Nanobody edits against the cold shock-like protein CspA

The target is the cold shock-like protein CspA from Alphaproteobacteria.

Target sequence: MFEAWNYVRLCNKFIKRTLLMSTGTVKWFNAQKGYGFIESEEGGDIFVHISAVERAGLNSLREGQKLTYEVNKGKDNKESAVNLQLLKG

Starting nanobody, numbered sequentially along the chain: QVQLQESGGGLVQAGGSLRLSCAASGNPISDYYMGWYRQAPGKEREFVAGIWDGDTAYADSVKGRFTISRDNAKNTVYLQMNSLKPEDTAVYYCAADDYGTEYEYWGQGTQVTVSS

Folding the sequences together gives this model.
């Protein structure tokens, strides 16, 4: 009984993360200034800062890399890509 | 559209500290990737630090010594410079980068001179 409840909690947590994830392709990244843009599969561009790249264990991004990301609303209500994962391909 | 005015430069001894300010008018600094650049005599202008939505980036030469920050209510960006070295001597410029366009807006610069 408690095991099933814990399983539901874990499933709900996974579902919420999946619904927040987006897919896109790196449009460009300026390593000197430390930012770039991802072209979302849903349309439009989303800003990505080097701090998110470094947190993902990456040194930089290159044009054409496909990745998943989470949209974060920052202090100025500006959106940025976080929790990046490169896709194989 | 945005006008930038730097202040706080001057002469300081090596190991000292200095705080630069960049007052903006015309548009909110939150609309831009705000940055500090510097140009030493005989050198090209180089990126020093940038800030966007609280995220910061630094040139390797200043990491751990310089801190960029901002106050959106005062429409002002700051550069706190600690442990200054003679090689930090330069004219420091504030810039507002309207990323996604060709426009960069620049201040007039403020001289920082670090004596040994």
């Amino acid at each position: 009984m408690f095991e099933a409840w814990n399983y539901v909690r874990l499933c709900n947590k996974f579902i919420k993360r999946t619904l927040l994830m987006s897919t896109g392709t790196v449009k460009w990244f300026n390593a000197q200034k430390g930012y770039g843009f991802i072209e979302s599969e849903e349309g439009g561009d989303i800003f990505v800062h080097i701090s998110a790249v470094e947190r993902a264990g990456l040194n930089s991004l290159r044009e054409g890399q496909k990745l998943t990301y989470e949209v974060n609303k920052g202090k100025d209500n500006k959106e940025s890509a976080v929790n990046l994962q490169l896709l194989k391909g | 559209q945005v006008q930038l005015q730097e202040s706080g430069g001057g002469l300081v001894q090596a190991g000292g500290s200095l705080r630069l300010s960049c007052a903006a008018s015309g548009n909110p600094i939150s609309d831009y990737y705000m940055g500090w650049y510097r140009q030493a005599p005989g050198k090209e202008r180089e990126f020093v630090a940038g800030i966007w939505d609280g995220d910061t980036a630094y040139a390797d030469s200043v990491k751990g010594r310089f801190t960029i920050s901002r106050d959106n209510a005062k429409n002002t960006v700051y550069l706190q410079m600690n442990s200054l070295k003679p090689e930090d001597t330069a004219v420091y410029y504030c810039a507002a980068d309207d990323y996604g366009t060709e426009y960069e807006y620049w201040g007039q610069g403020t001289q920082v001179t670090v004596s040994s």

All structures and binding effects here are computed, not measured, and may be mistaken.

Mutant 1 makes the edit D53H in CDR2 of the nanobody. Asp53 rests against target Gly74 and hydrogen bonds to the backbone of target Lys75 and Asp76, close to the latter's negative charge. The edit is predicted to weaken binding, so the starting design remains the running best. The mutant has no reliable placement on the target. Relieving the charge repulsion probably does not make up for losing a compact acceptor of backbone hydrogen bonds.

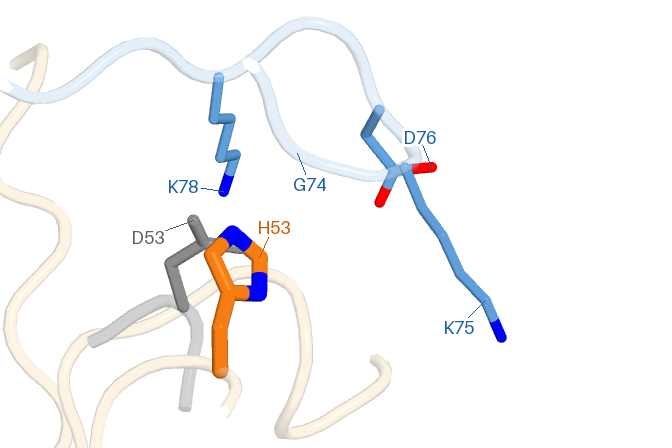
D53H beside target Gly74, Lys75, Asp76 and Lys78, with the old side chain in gray, the new one in orange and target residues in blue. Here and below, any dashes link polar atoms that lie close in one sampled model; the text counts only contacts that most of the models share.

Mutant 2 carries D97V in CDR3, where Asp97 forms a salt bridge with target Lys33 and a hydrogen bond with target Tyr35. The calculation disfavors it and leaves the bound arrangement uncertain. Valine's side chain can make neither polar interaction, which is the likely cost.

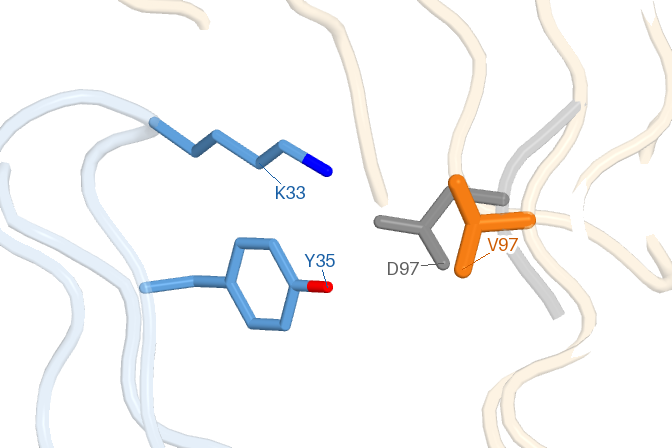
D97V overlaid on the earlier pose, with target Lys33 and Tyr35.

Mutant 3 combines Y33I in CDR1 with W52Y, D55Y and A57Q in CDR2. Tyr33 hydrogen bonds to the backbone of target Lys33 and lies against target Tyr35, Phe47 and His49. Trp52 contacts target Phe47, Lys78 and Ser80, Asp55 meets target His49, and Ala57 grazes target Lys33, Gly34, His49 and Ile50. The set is predicted to be harmless but no real gain, and it is not kept.

Ile33 now sits on target Tyr35, Phe37 and Phe47, Tyr52 on target Phe47 and Lys78, and Gln57 on target Lys33 and Gly34. Tyr55 covers target Phe47, His49 and Ser80, hydrogen bonding to the serine. These and other gains may be offset by losses, including the Tyr33 hydrogen bond and the Asp97 salt bridge.

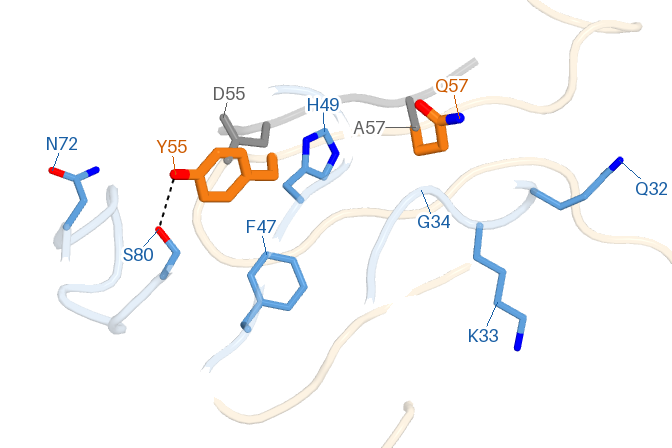
D55Y and A57Q among target Lys33, Gly34, Phe47, His49 and Ser80.

Mutant 4 introduces D31P in CDR1, at a residue that only brushes target Lys78. This is predicted to be harmful, and no dependable complex emerges. So faint a contact explains little, though proline may force an unsuitable shape on the loop.

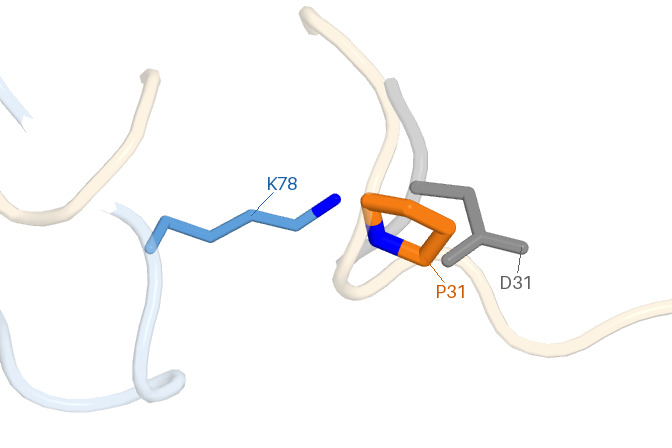
D31P overlaid on the earlier pose, near target Lys78.

Mutant 5 is T101I in CDR3. Thr101 has no lasting contact with the target. Binding is predicted to weaken, and the nanobody's position becomes unclear. The contacts do not account for this result.

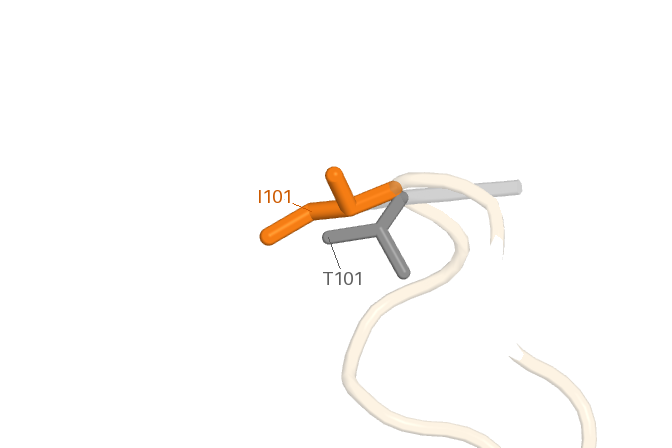
T101I overlaid on the earlier pose, with no target residue near enough to draw.

Mutant 6 brings together S30T, D53S, A57P and Y99S across all three CDRs. Ser30 touches target Asp76, Asp53 holds the target backbone at Lys75 and Asp76, and Ala57 makes only glancing contact. Tyr99 lies on the target's aromatic patch of Tyr35, Phe37 and Phe47. The combination is disfavored by the calculation, with no trustworthy structure to inspect. The serines plausibly give up both backbone bonding and aromatic packing, but no single edit can be blamed.

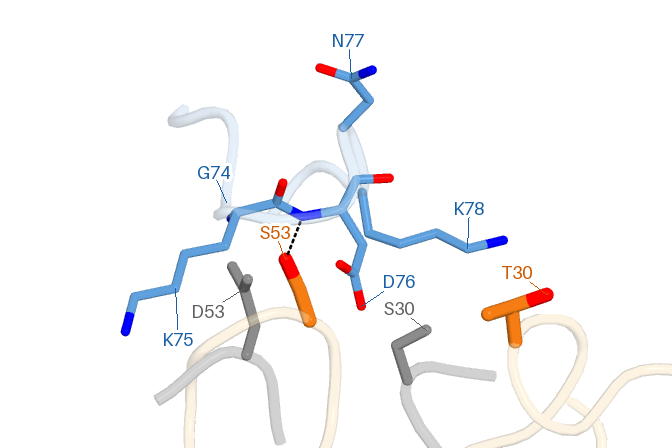
D53S and S30T beside the target stretch from Gly74 to Lys78.

Mutant 7, D53E, lengthens the CDR2 acid that bonds to the backbone of target Lys75 and Asp76. It is predicted to be harmful, and its binding geometry is unresolved. Glutamate preserves the charge, so charge alone seems insufficient. Together with D53H, this suggests that the site depends on aspartate's particular reach and shape.

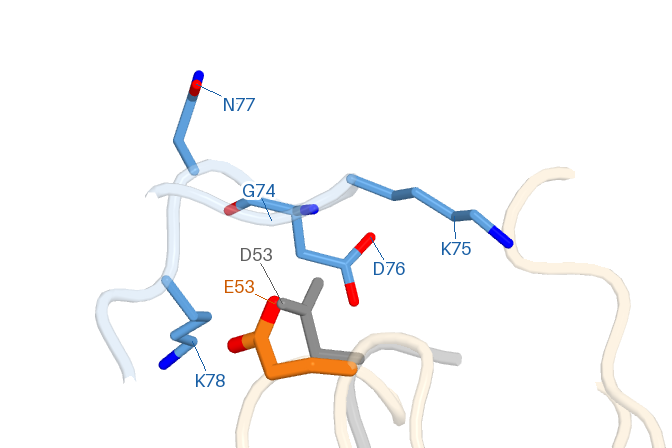
D53E overlaid on the earlier pose, with target Gly74 through Lys78.

Mutant 8 pairs T56L in CDR2 with D97M in CDR3. Thr56 skims target His49, while Asp97 bonds to target Lys33 and Tyr35. The pair is predicted to weaken binding and cannot be placed with confidence. As with valine, a nonpolar residue at position 97 would forfeit the polar bonds, although T56L may contribute too.

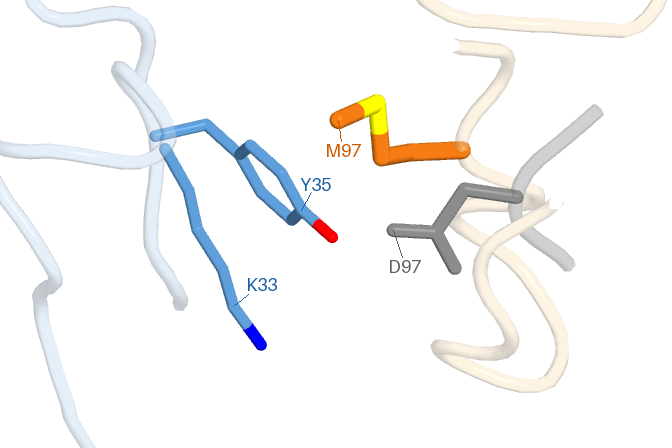
D97M with target Lys33 and Tyr35.

Mutant 9 changes CDR1 with S30N and Y33A. Ser30 leans on target Asp76, and Tyr33 spans target Tyr35, Phe47 and His49 while bonding to the backbone of target Lys33. The calculation disfavors this mutant and gives no clear binding mode. Losing the tyrosine's ring and hydroxyl is the likelier cause, but the two edits are not separated.

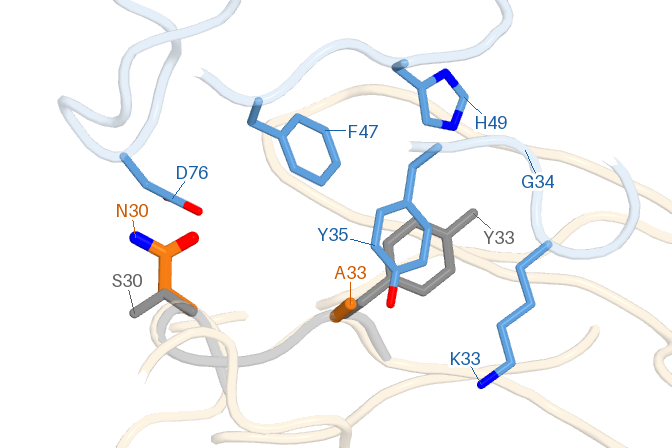
Y33A and S30N overlaid on the earlier pose, with target Lys33, Tyr35, Phe47, His49 and Asp76.

Mutant 10, still built on the starting design, carries G54E in CDR2. Gly54 makes no consistent contact with the target. The edit is predicted to strengthen binding, and this mutant becomes the running best. Glu54 lies against target Lys75 and forms a salt bridge with it. The benefit probably comes from reaching a positive side chain that glycine leaves unengaged.

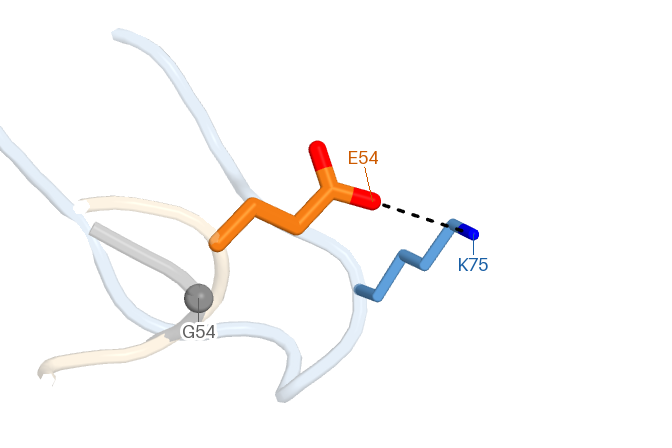
G54E with target Lys75.

Mutant 11 adds D55Y in CDR2 and E102R in CDR3. In the running best, Asp55 touches target His49 and Ser51 and hydrogen bonds to the serine, while Glu102 has no regular partner on the target. The pair is favored by the calculation and carried forward.

Tyr55 spreads over target Phe47, His49 and Ser80 with a hydrogen bond to Ser80, and Arg102 reaches target Trp28. The backbone of binder Thr56 also bonds to target His49. In exchange, binder Glu54 loses its salt bridge, Ser30 leaves target Asp76 and Tyr33 leaves target His49. Wider coverage of the target's rings may outweigh these losses, though each edit's share is unknown.

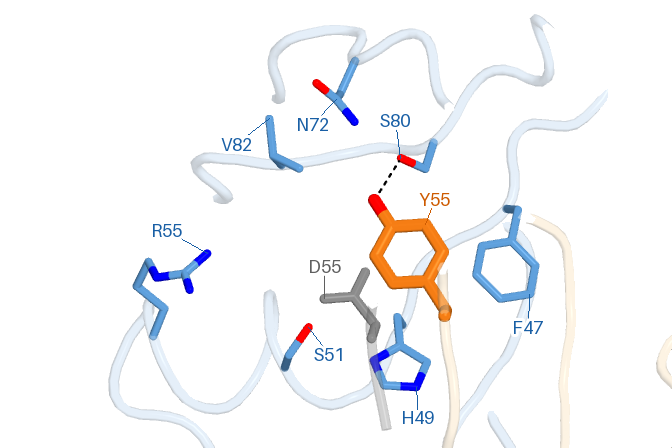
D55Y with target Phe47, His49, Ser51 and Ser80.

Mutant 12 makes the edit Y99M in CDR3. In the current running best, Tyr99 contacts only target Phe37. The change is predicted to be helpful and is kept. Met99 touches target Tyr35, Phe37 and Phe47, recovering the coverage that tyrosine has in the starting design. A flexible, sulfur-containing chain may settle among these rings more easily than another rigid ring does.

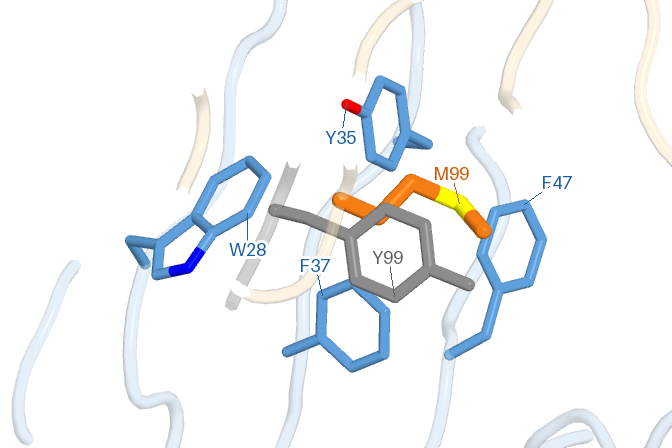
Y99M with target Trp28, Tyr35, Phe37 and Phe47.

Mutant 13 combines W52Y, E54G and Y55D in CDR2 with R102G in CDR3. Beforehand, Trp52 contacts target Phe47 and Lys78, and Glu54 touches target Lys75. Tyr55 covers target Phe47, His49 and Ser80, and Arg102 meets target Trp28. The calculation favors the set, making it the running best, with positions 54 and 55 back at their starting residues.

Tyr52 keeps the tryptophan's partners, Gly54 hardly reaches target Lys75, Asp55 retains only target His49, and Gly102 has no stable contact. Elsewhere, binder Asp31 gains a salt bridge to target Lys78, Tyr33 hydrogen bonds to target His49, and Ser30 returns to target Asp76. The smaller side chains may let CDR1 seat more closely, but the credit belongs to the edits as a group.

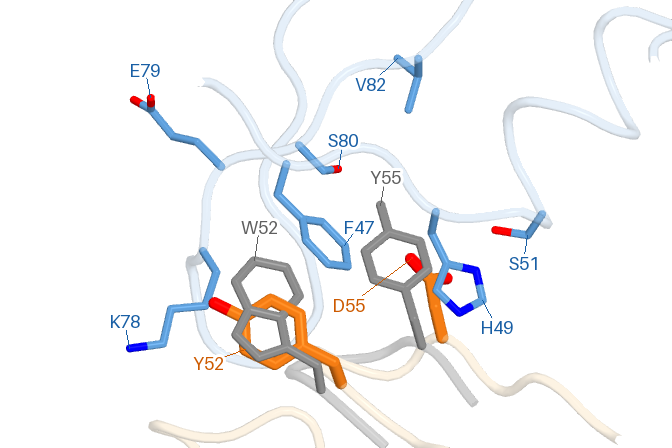
Y55D and W52Y with target Phe47, His49, Ser51, Lys78 and Ser80.

Mutant 14 is A57S in CDR2, where alanine lightly touches target Lys33, His49 and Ile50. It is predicted to weaken binding and is dropped. Ser57 hydrogen bonds to the backbone of target Lys33, binder Tyr37 bonds to the same lysine, and the Thr56 backbone bonds to target His49. However, binder Tyr33 loses both its packing and its hydrogen bond with that histidine. The added bonds apparently do not repay the disturbance.

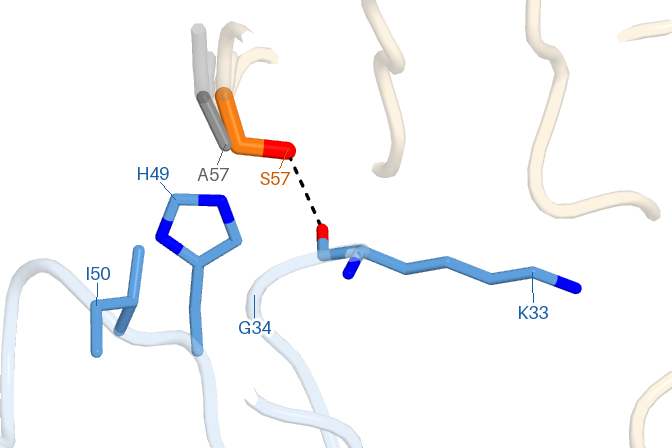
A57S with target Lys33, Gly34, His49 and Ile50.

Mutant 15 joins Y52E in CDR2 with G100E in CDR3. Tyr52 rests on target Phe47 and Lys78, whereas Gly100 has no persistent contact. The pair is predicted to be very harmful, and no credible bound structure results. Glutamate is probably a poor substitute for a ring next to phenylalanine, even with a lysine nearby. Replacing the glycine could also strain CDR3.

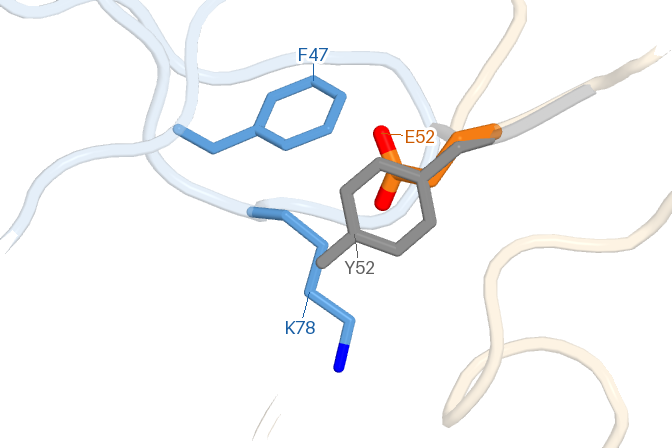
Y52E overlaid on the earlier pose, with target Phe47 and Lys78.

Mutant 16 carries Y52W and D55A in CDR2. Tyr52 contacts target Phe47 and Lys78, and Asp55 contacts target His49. This mutant is disfavored by the calculation. Trp52 and Ala55 keep the same partners, so the contacts do not explain the difference. Extra bulk at 52 or lost polarity at 55 could be responsible.

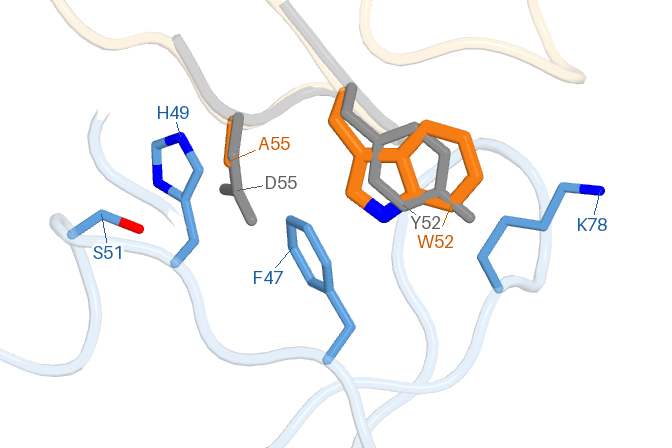
Y52W and D55A with target Phe47, His49, Ser51 and Lys78.

Mutant 17 combines Y33T, D53S, D55G and G100T across the CDRs. Tyr33 bonds to target Lys33 and His49 and lies against target Tyr35 and Phe47. Asp53 now hydrogen bonds along the target backbone from Gly74 to Lys78, Asp55 touches target His49, and Gly100 lacks a steady partner. Binding is predicted to weaken greatly, and the complex is poorly defined. Shrinking Tyr33 and Asp53 together likely removes major anchors, though the individual effects cannot be told apart.

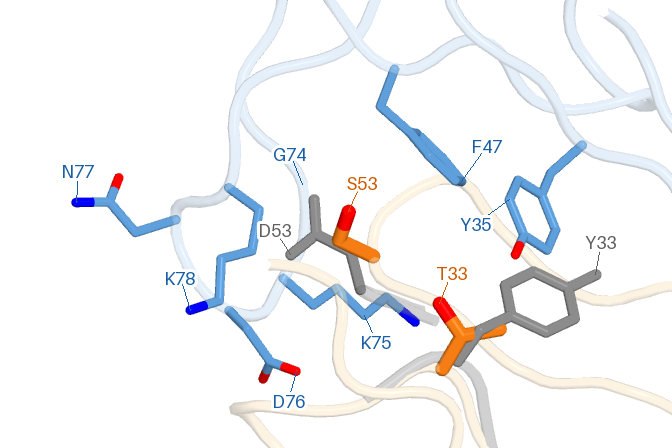
D53S and Y33T overlaid on the earlier pose, with target Tyr35, Phe47 and Gly74 through Lys78.

Mutant 18 pairs T56V in CDR2 with E104K in CDR3. Thr56 is in marginal contact with target His49, and Glu104 forms a salt bridge with target Lys33. The calculation strongly disfavors the pair and finds no convincing placement. Reversing the charge would set lysine against lysine, a plausible cause, although an effect of T56V is not excluded.

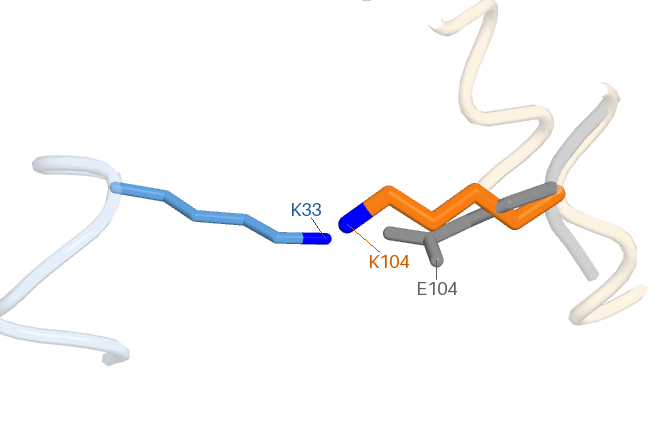
E104K overlaid on the earlier pose, with target Lys33.

The best design overall is mutant 13, which differs from the start by W52Y, Y99M and E102G. The calculation favors it over the start by a wide margin, and its interface is predicted with confidence.

Final sequence: QVQLQESGGGLVQAGGSLRLSCAASGNPISDYYMGWYRQAPGKEREFVAGIYDGDTAYADSVKGRFTISRDNAKNTVYLQMNSLKPEDTAVYYCAADDMGTGYEYWGQGTQVTVSS

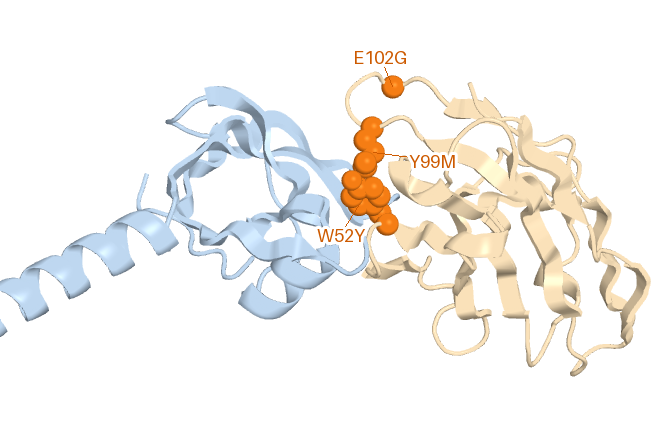
The whole final complex, with the target in pale blue, the binder in pale orange and side chains that differ from the start as orange spheres.

The predictions favor a binder that covers the target's aromatic patch and secures the polar residues on either side. On the patch, they favor binder Tyr33 for both packing and hydrogen bonding, and flexible Met99 against target Tyr35, Phe37 and Phe47. Binder position 52 appears to need a ring against target Phe47 and Lys78, with tyrosine's edge over tryptophan seen only alongside other edits.

On one side, target Lys33 is met by the binder's acidic Asp97 and Glu104 and its framework rings Tyr37 and Phe47. On the other, the short carboxylate of binder Asp53 holds the target backbone from Gly74 to Lys78. Binder Ser30, Arg70 and Asn72 support it at target Asp76, as does binder Asp31 at target Lys78.

Binder positions 54, 55 and 102 accept quite different side chains in favored designs. The predictions argue against replacing Asp53, even with glutamate, and against a nonpolar residue at 97. Combined edits also caution against a very small residue at 33, an acid at 52 and a positive charge at 104. Positions with little contact are not automatically free to change, since Pro31, Ser57 and Ile101 in the binder are each predicted to weaken binding.